The starting design was a nanobody of 121 residues that lay across a helical stretch and a neighbouring strand of its target, a bacterial stress-response A/B barrel domain-containing protein. All structures and outcomes described here were computational predictions, untested by experiment.

Target sequence: MFVHVVNFWLKKDLSEADRQKFVEGVKTLGNIESIKTFSVGPPAATDRPVIDRSYDFCELTVFDDAAGHDEYQVHPLHLKFIDDCKHLWEKVLIYDSESI

Starting nanobody sequence: EVQLVESGGRLVRTGGSLRLSCAASGRTSSIPVVGWFRQAPGKEREVVAAIVPASKTTWHADFVKGRFTISRDNAKNTVYLQMNSLKPEDTAVYYCAALADGERTQIFSYWGQGTQVTVSS

This is the structural model for those sequences.
């Protein structure tokens, strides 16, 4: 099982329209067929010292294996999302892991 | 940073063939995806094909399936688009683009300047 986690920090002064453009864009990634589990959302309400709540949105995508992740990487929906929305975030942090 | 240079675009007749090249230089060791895009006058830019350089996993748009092939030369840091059975509808500026990570946690997208492909009837 291949797990791909992307944390997005959006630009500080985005309009509500631009923020909504990001939300609609990142949701389209859920239509990519190789994804077994998809979730995107803001930090949960949990608030402990060890919890990093500084990101604006966390995207979770789970694949059967690395080949599924490669199919996601070249998928036109993924490429369109990057092209349409990359200018809306200032930072990303990615964690890729495989189940043991 | 990554620099991309396209080459190979020219005038060809319907049914002809071309190979486009995308040479990458700079910090190329971690490019996760390279893609070919095209834009015809008055139309939106569209993805033609893409490749994961490390695994050579590829994707091709339906409108070029069976006619165009994306590939990579490991030794030269070069991605190709082989274009066969060309049609007037394939006339466009072709761009290569790379998703590449920056030094920090930011992702950069790099684009070449484009190469003109013109298919005459």
């Amino acid at each position: 099982m291949f797990v791909h986690v992307v944390n997005f920090w959006l630009k500080k002064d985005l309009s509500e329209a631009d923020r909504q453009k990001f939300v609609e864009g990142v949701k389209t990634l859920g239509n990519i067929e190789s994804i077994k589990t998809f979730s995107v959302g803001p930090p949960a309400a949990t608030d402990r010292p060890v919890i990093d709540r500084s990101y604006d949105f966390c995207e979770l995508t789970v694949f059967d294996d690395a080949a599924g992740h490669d199919e996601y990487q070249v998928h036109p929906l993924h490429l369109k999302f990057i092209d349409d929305c990359k200018h809306l975030w200032e930072k990303v942090l990615i964690y890729d892991s495989e189940s043991i | 940073e990554v620099q991309l240079v396209e080459s190979g675009g020219r005038l060809v007749r319907t049914g002809g063939s071309l190979r486009l090249s995308c040479a990458a230089s700079g910090r190329t060791s971690s490019i996760p995806v390279v893609g070919w895009f095209r834009q015809a006058p008055g139309k939106e830019r569209e993805v033609v094909a893409a490749i994961v350089p490390a695994s050579k996993t590829t994707w091709h748009a339906d409108f070029v399936k069976g006619r165009f092939t994306i590939s990579r030369d490991n030794a030269k840091n070069t991605v190709y688009l082989q274009m066969n059975s060309l049609k007037p509808e394939d006339t466009a500026v072709y761009y290569c683009a790379a998703l590449a990570d920056g030094e920090r946690t930011q992702i950069f997208s790099y684009w070449g300047q484009g190469t003109q492909v013109t298919v005459s009837s």

Residues were numbered sequentially along each chain, without an antibody numbering scheme. On the helical stretch, the nanobody's CDR2 gathered Ala50, Val52 and Trp59 around target Val74, while Val52, Ser55 and Thr57 met target Asp70, the serine through a hydrogen bond. Trp59 and framework Val47 rested against target Pro76, and Val33 of CDR1 against target Gln73. In CDR3, Leu99 touched target Ile82 and Ser109 target Lys86. Thr105, Gln106 and Ile107 ran along the target strand from Glu90 to Val92. Each variant was built on the template, meaning the best nanobody obtained up to that point.

The substitution of threonine 105 to tyrosine was superior by the score. Threonine had lain against target Lys91 and formed a backbone hydrogen bond with target Val92. Tyrosine kept both and also reached target Leu93. The added nonpolar contact probably outweighed the loss of a hydrogen bond from binder Gln106 to the backbone of target Glu90. This variant became the template.

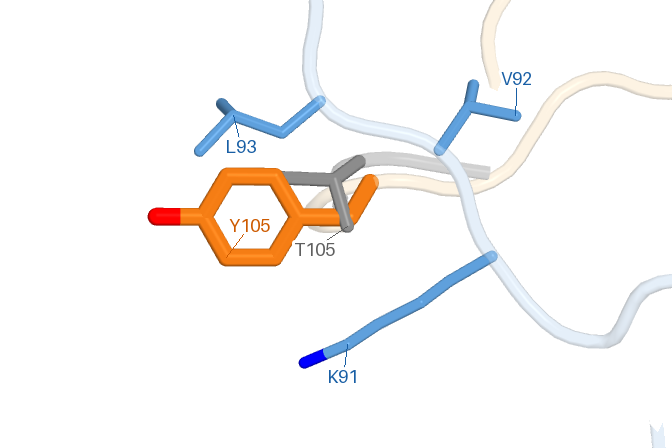
Threonine 105 to tyrosine beside target Lys91, Val92 and Leu93, with the old side chain in gray, the new one in orange and target residues in blue. Dashes in these pictures mark polar contacts in a single prediction; the text goes by what most predictions agree on, which may be fewer bonds.

Changing alanine 50 to serine together with serine 55 to glutamate was expected to reduce affinity greatly. Ala50 had touched target Val74 and Ser55 had hydrogen-bonded to target Asp70, but the variant could not be placed reliably on the target. A hydroxyl beside a nonpolar residue and a carboxylate beside another acid were both plausible liabilities, although their effects could not be separated.

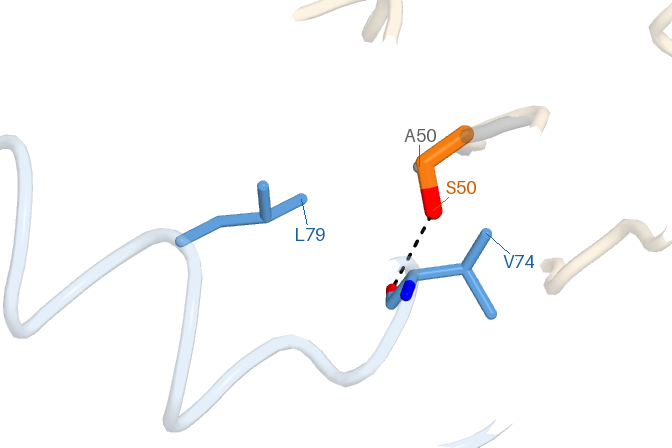
Alanine 50 to serine, shown with target Val74 and Leu79.

Tyrosine 105 to methionine left the score essentially unchanged. Methionine preserved the contacts with target Lys91 and Leu93 and the backbone bond to target Val92, against which it now also packed. A flexible nonpolar chain apparently served as well as the ring, and the template kept tyrosine.

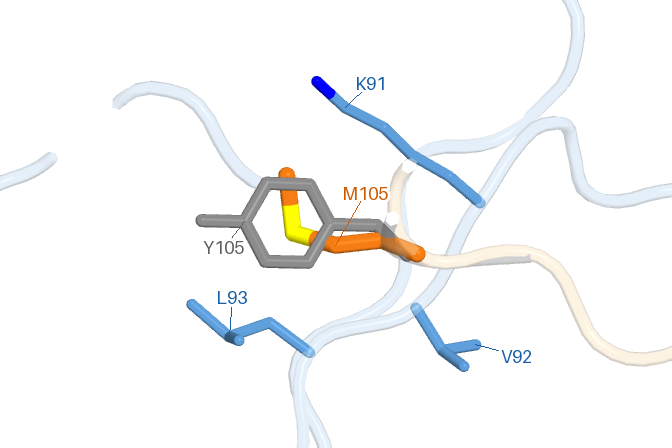
Tyrosine 105 to methionine, shown with target Lys91, Val92 and Leu93.

At the same position, tyrosine 105 to aspartate was inferior by the score. Aspartate held no stable contact with the target, giving up both the packing along the strand and the backbone bond, although binder Leu99 gained a contact with target Leu79. The short, charged side chain was probably a poor cover for target Leu93, and it formed no salt bridge with target Lys91 in compensation.

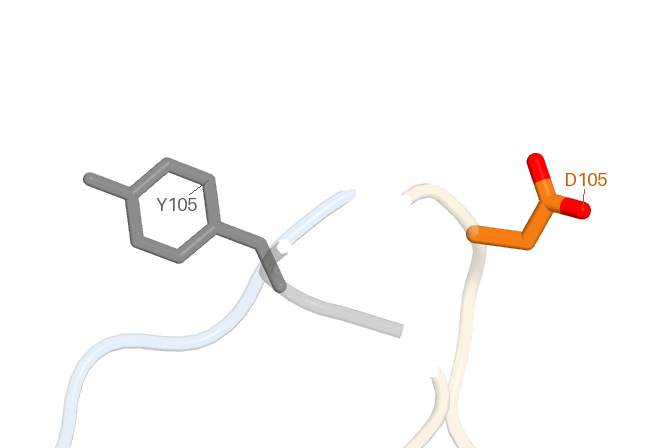
Tyrosine 105 to aspartate, with the previous binder superimposed on the new pose and no target residue near enough to be drawn.

A variant combining leucine 99 to phenylalanine with serine 109 to valine was expected to enhance affinity. Leu99 had contacted target Ile82, whereas phenylalanine spanned both Leu79 and Ile82. Ser109 had only grazed target Ile82 and Lys86 in the template, and valine settled against Lys86. Both changes plausibly buried more nonpolar surface, since even lysine offers a long hydrocarbon stem. Neither could be credited alone, and both were carried forward.

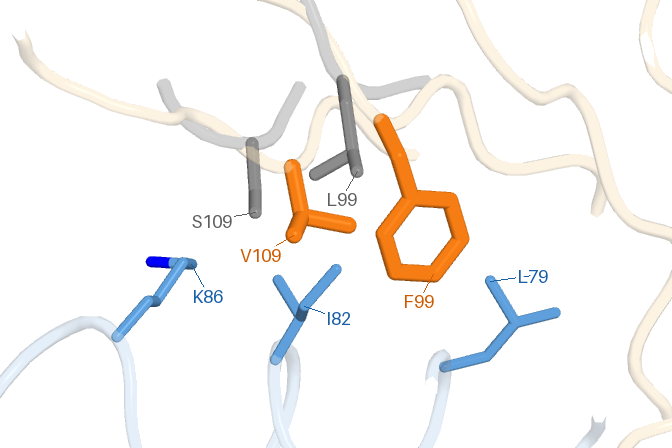
Leucine 99 to phenylalanine and serine 109 to valine, shown with target Leu79, Ile82 and Lys86.

Valine 52 to leucine scored as inferior to this new template. Leucine retained valine's contacts with target Asp70 and Val74 and added Gln73, but binder Thr57 lost its contact with target Glu71. The longer side chain may have disturbed the seating of CDR2 on the helix.

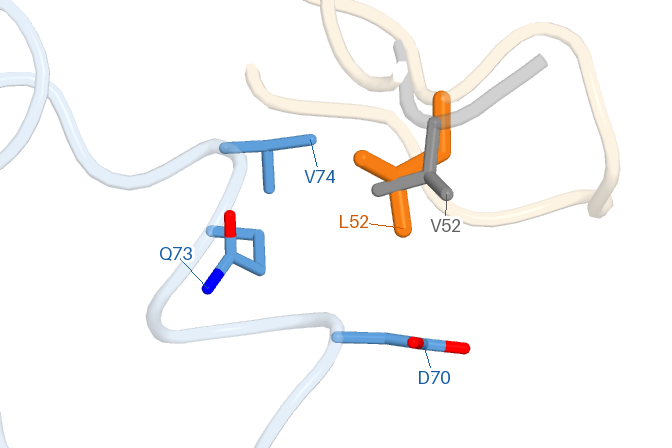
Valine 52 to leucine, shown with target Asp70, Gln73 and Val74.

Pairing valine 33 to alanine with valine 109 to lysine gave a variant far inferior by the score. The valines had rested on target Gln73 and Lys86, respectively, and without them no dependable binding arrangement was predicted. Alanine may have left a gap, and lysine may have been repelled by target Lys86, but either could have accounted for the result.

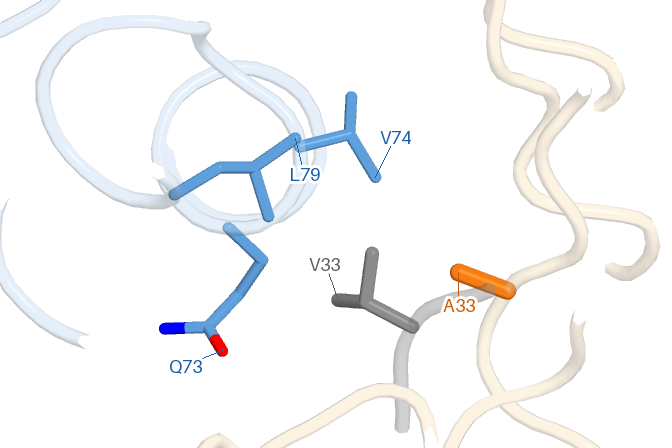
Valine 33 to alanine, shown with target Gln73, Val74 and Leu79.

For alanine 50 to phenylalanine, a large reduction in affinity was expected. The alanine methyl group had sat directly against target Val74, and the modelled complex became uncertain when a ring replaced it. There was probably too little room at this point of the interface for so large a side chain.

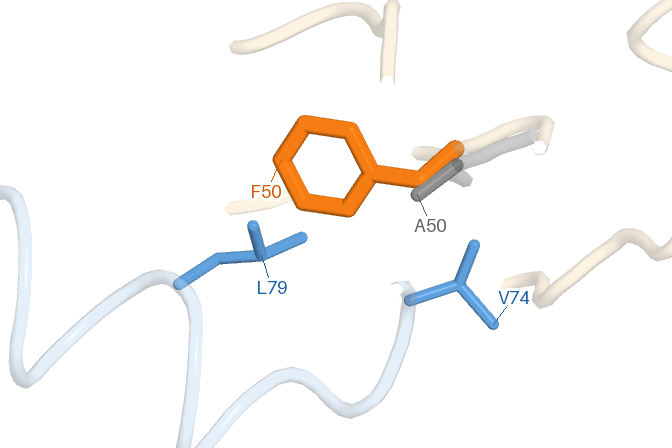
Alanine 50 to phenylalanine, shown with target Val74 and Leu79.

Isoleucine 51 to tryptophan was far inferior by the score. Ile51 had made only glancing contact with target Val74, so its interface role did not explain why the variant lacked a reliable pose. This residue usually points into the body of a nanobody, where tryptophan might have distorted the support for CDR2.

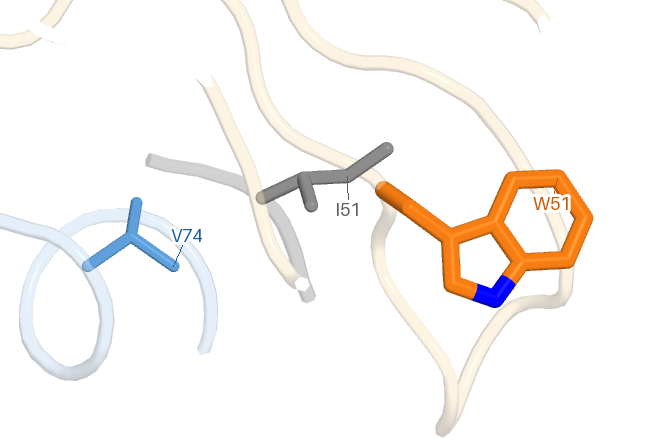
Isoleucine 51 to tryptophan, shown with target Val74.

The substitution of threonine 57 to lysine was expected to reduce affinity. In the template, threonine lay against target Asp70 and Glu71 and hydrogen-bonded to Asp70. Lysine kept the packing and exchanged that bond for a salt bridge with Glu71, while binder Val52 lost contact with target Val74. The charge pairing apparently did not repay the cost of fitting a long side chain into the loop.

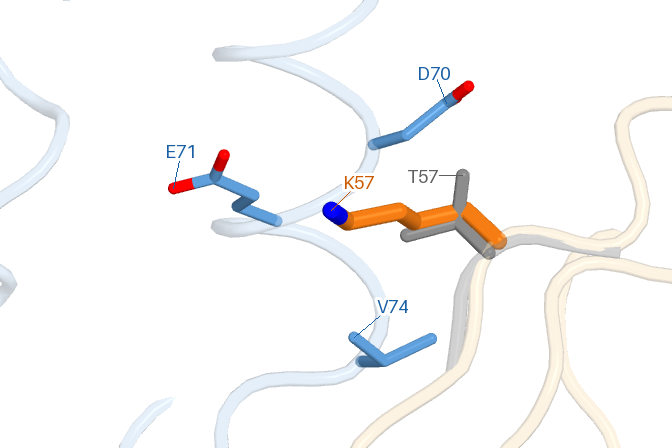
Threonine 57 to lysine, shown with target Asp70, Glu71 and Val74.

In CDR1, valine 33 to leucine was inferior by the score. Valine had contacted target Gln73, and leucine extended to Val74 and Leu79 as well. Binder Val47 and Ala50 also gained contacts with target Leu79, and binder Ile107 a backbone hydrogen bond to target Lys86. These gains did not explain the outcome, and showed that a variant with more contacts could still rank lower.

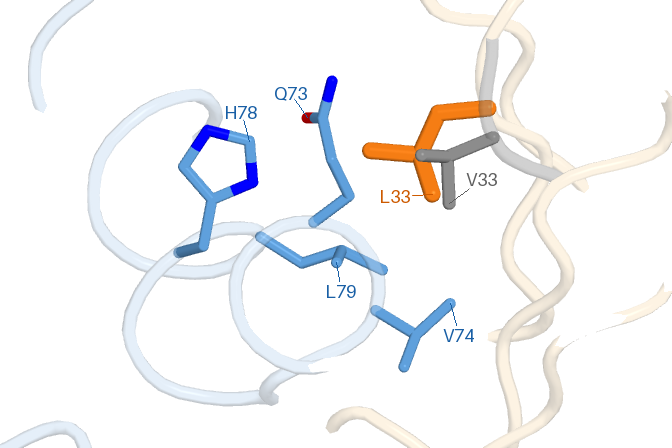
Valine 33 to leucine, shown with target Gln73, Val74, His78 and Leu79.

Tyrosine 105 to phenylalanine was expected to leave affinity about the same. The ring still covered target Lys91 and Leu93, the backbone bond to target Val92 persisted, and binder Ile107 gained a contact with target Trp89. The tyrosine hydroxyl therefore seemed dispensable, though the template was not changed.

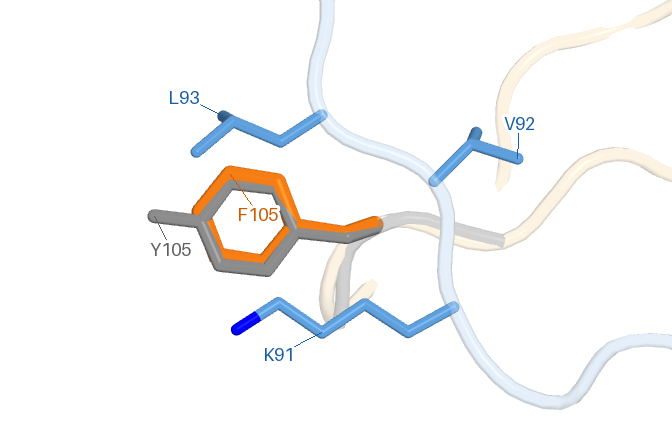
Tyrosine 105 to phenylalanine, shown with target Lys91, Val92 and Leu93.

With proline 32 to phenylalanine, the design was superior by the score. Proline had scarcely reached target Gln73, whereas phenylalanine lay against target Ile82, already a partner of binder Phe99. Elsewhere, binder Ile107 gained a contact with target Trp89, and a salt bridge between binder Arg45 and target Asp83 was lost. Fuller burial of the nonpolar helix face was a likely explanation, although removing proline may also have relaxed the loop. Phe32 was taken into the template.

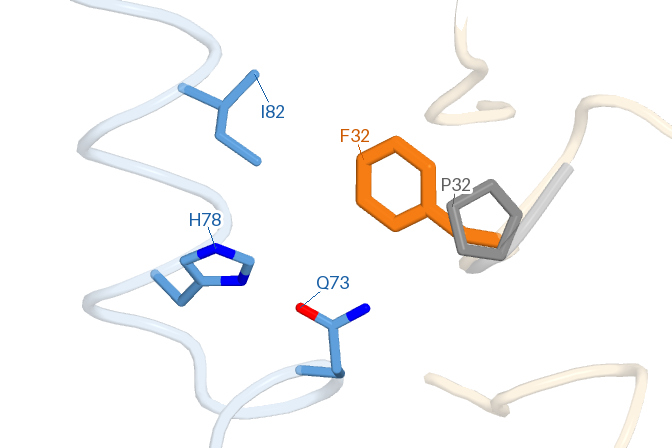
Proline 32 to phenylalanine, shown with target Gln73, His78 and Ile82.

Threonine 57 to isoleucine scored level with the template and was not retained. Isoleucine could not hydrogen-bond to target Asp70, but it stayed against Asp70 and Glu71 and also reached target Ala67. The extra packing may have offset the missing bond.

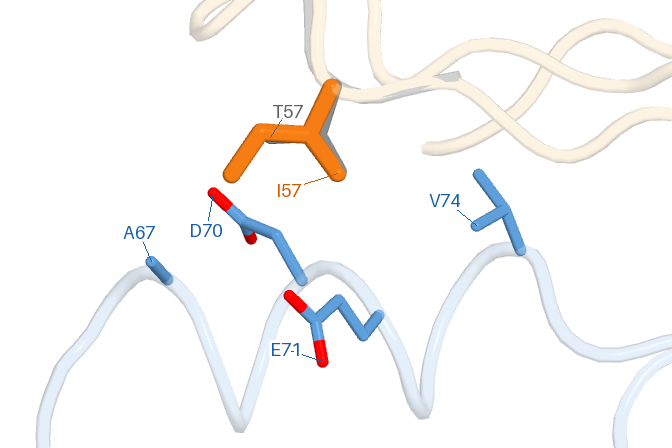
Threonine 57 to isoleucine, shown with target Ala67, Asp70, Glu71 and Val74.

Changing arginine 104 to glycine made no appreciable difference to predicted affinity. Both residues merely brushed target Glu90, which suggested that the arginine side chain contributed little to the interface. The template kept Arg104.

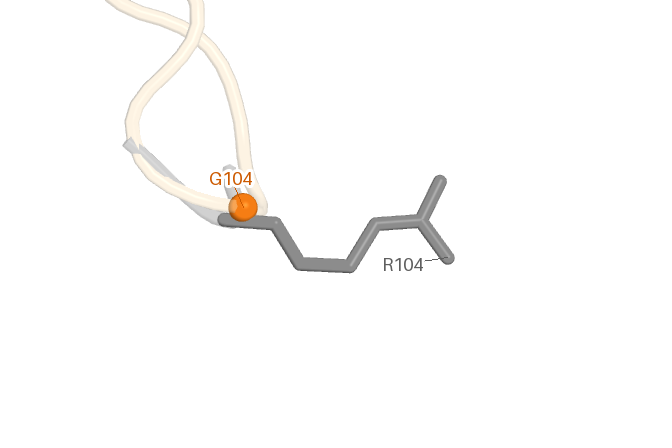
Arginine 104 to glycine, with no target residue near enough to be drawn.

Together, threonine 57 to valine and valine 109 to serine were expected to reduce affinity. Val57 remained against target Asp70 and Glu71, but had neither threonine's hydrogen bond nor isoleucine's reach to target Ala67. Ser109 still touched target Lys86, though with less nonpolar surface than valine. Either change, or both, could have been responsible.

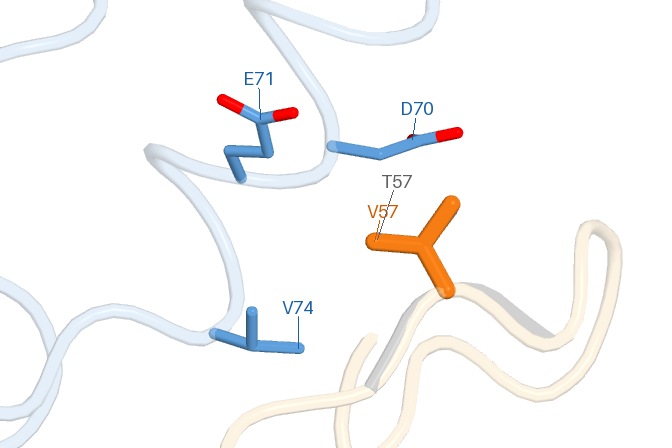
Threonine 57 to valine, shown with target Asp70, Glu71 and Val74.

Threonine 58 to alanine was about equal to the template by the score and was set aside. Neither residue made more than marginal contact with target Val74, consistent with a position at the fringe of the interface.

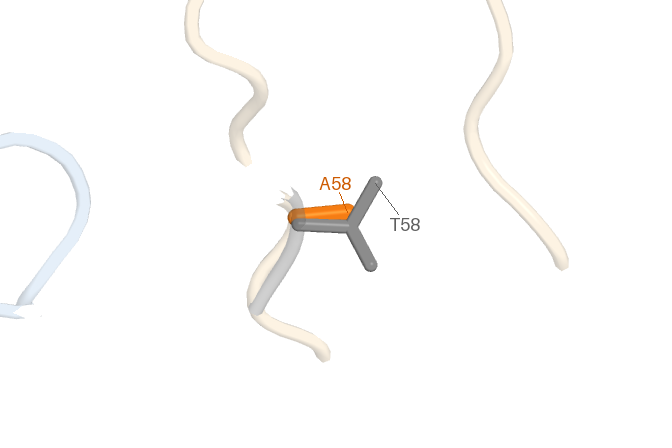
Threonine 58 to alanine, with no target residue near enough to be drawn.

For tyrosine 105 to leucine, little change in affinity was expected. Leucine reproduced the contacts with target Lys91 and Leu93 and the backbone bond to target Val92, suggesting that nonpolar bulk mattered here more than aromaticity. Tyrosine remained in place.

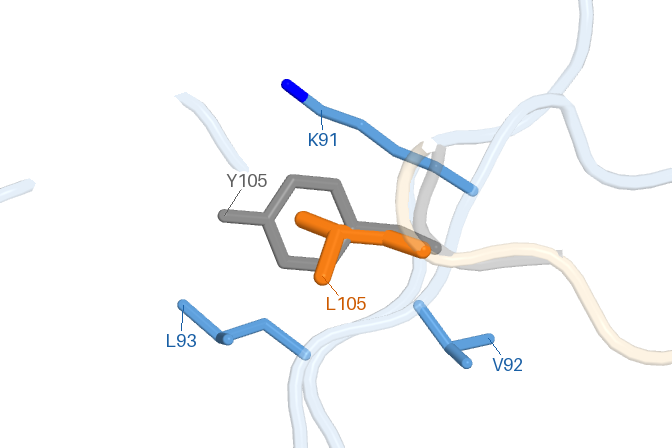
Tyrosine 105 to leucine, shown with target Lys91, Val92 and Leu93.

The best design overall thus combined proline 32 to phenylalanine, leucine 99 to phenylalanine, threonine 105 to tyrosine and serine 109 to valine. It was far superior to the starting design by the score, and its interface was predicted with confidence.

Final nanobody sequence: EVQLVESGGRLVRTGGSLRLSCAASGRTSSIFVVGWFRQAPGKEREVVAAIVPASKTTWHADFVKGRFTISRDNAKNTVYLQMNSLKPEDTAVYYCAAFADGERYQIFVYWGQGTQVTVSS

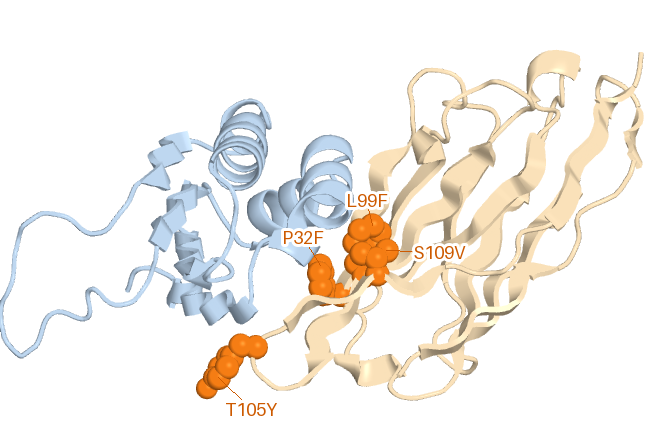
The final complex, with the target in pale blue, the binder in pale orange and the side chains that differ from the starting design as orange spheres.

Taken together, the predictions favored a binder that covered the target's nonpolar surface on both helix and strand. Along the strand, they favored a sizeable hydrophobic residue at binder position 105, spanning target Lys91 and Leu93 while its backbone bonded to Val92. Tyrosine, phenylalanine, methionine and leucine served about equally, and threonine and aspartate less well. Binder Ile107 completed this patch against target Trp89 and Val92. On the helix bearing target Leu79, Ile82 and Lys86, the preference was for phenylalanine at binder position 32 and for the jointly introduced Phe99 and Val109.

Around target Asp70 to Pro76, the predictions favored a close fit of compact binder residues, namely Val33, Ala50 and Val52, beside Val47 and Trp59, which were never varied. Binder Ser55 and Thr57 supplied hydrogen bonds to target Asp70, with isoleucine an acceptable alternative at position 57. The changes to avoid were larger side chains at binder positions 33, 50, 51 and 52, and lysine at 57 despite its salt bridge. Like charges placed opposite target Asp70 or Lys86 were also suspect, although each was examined only alongside a second substitution.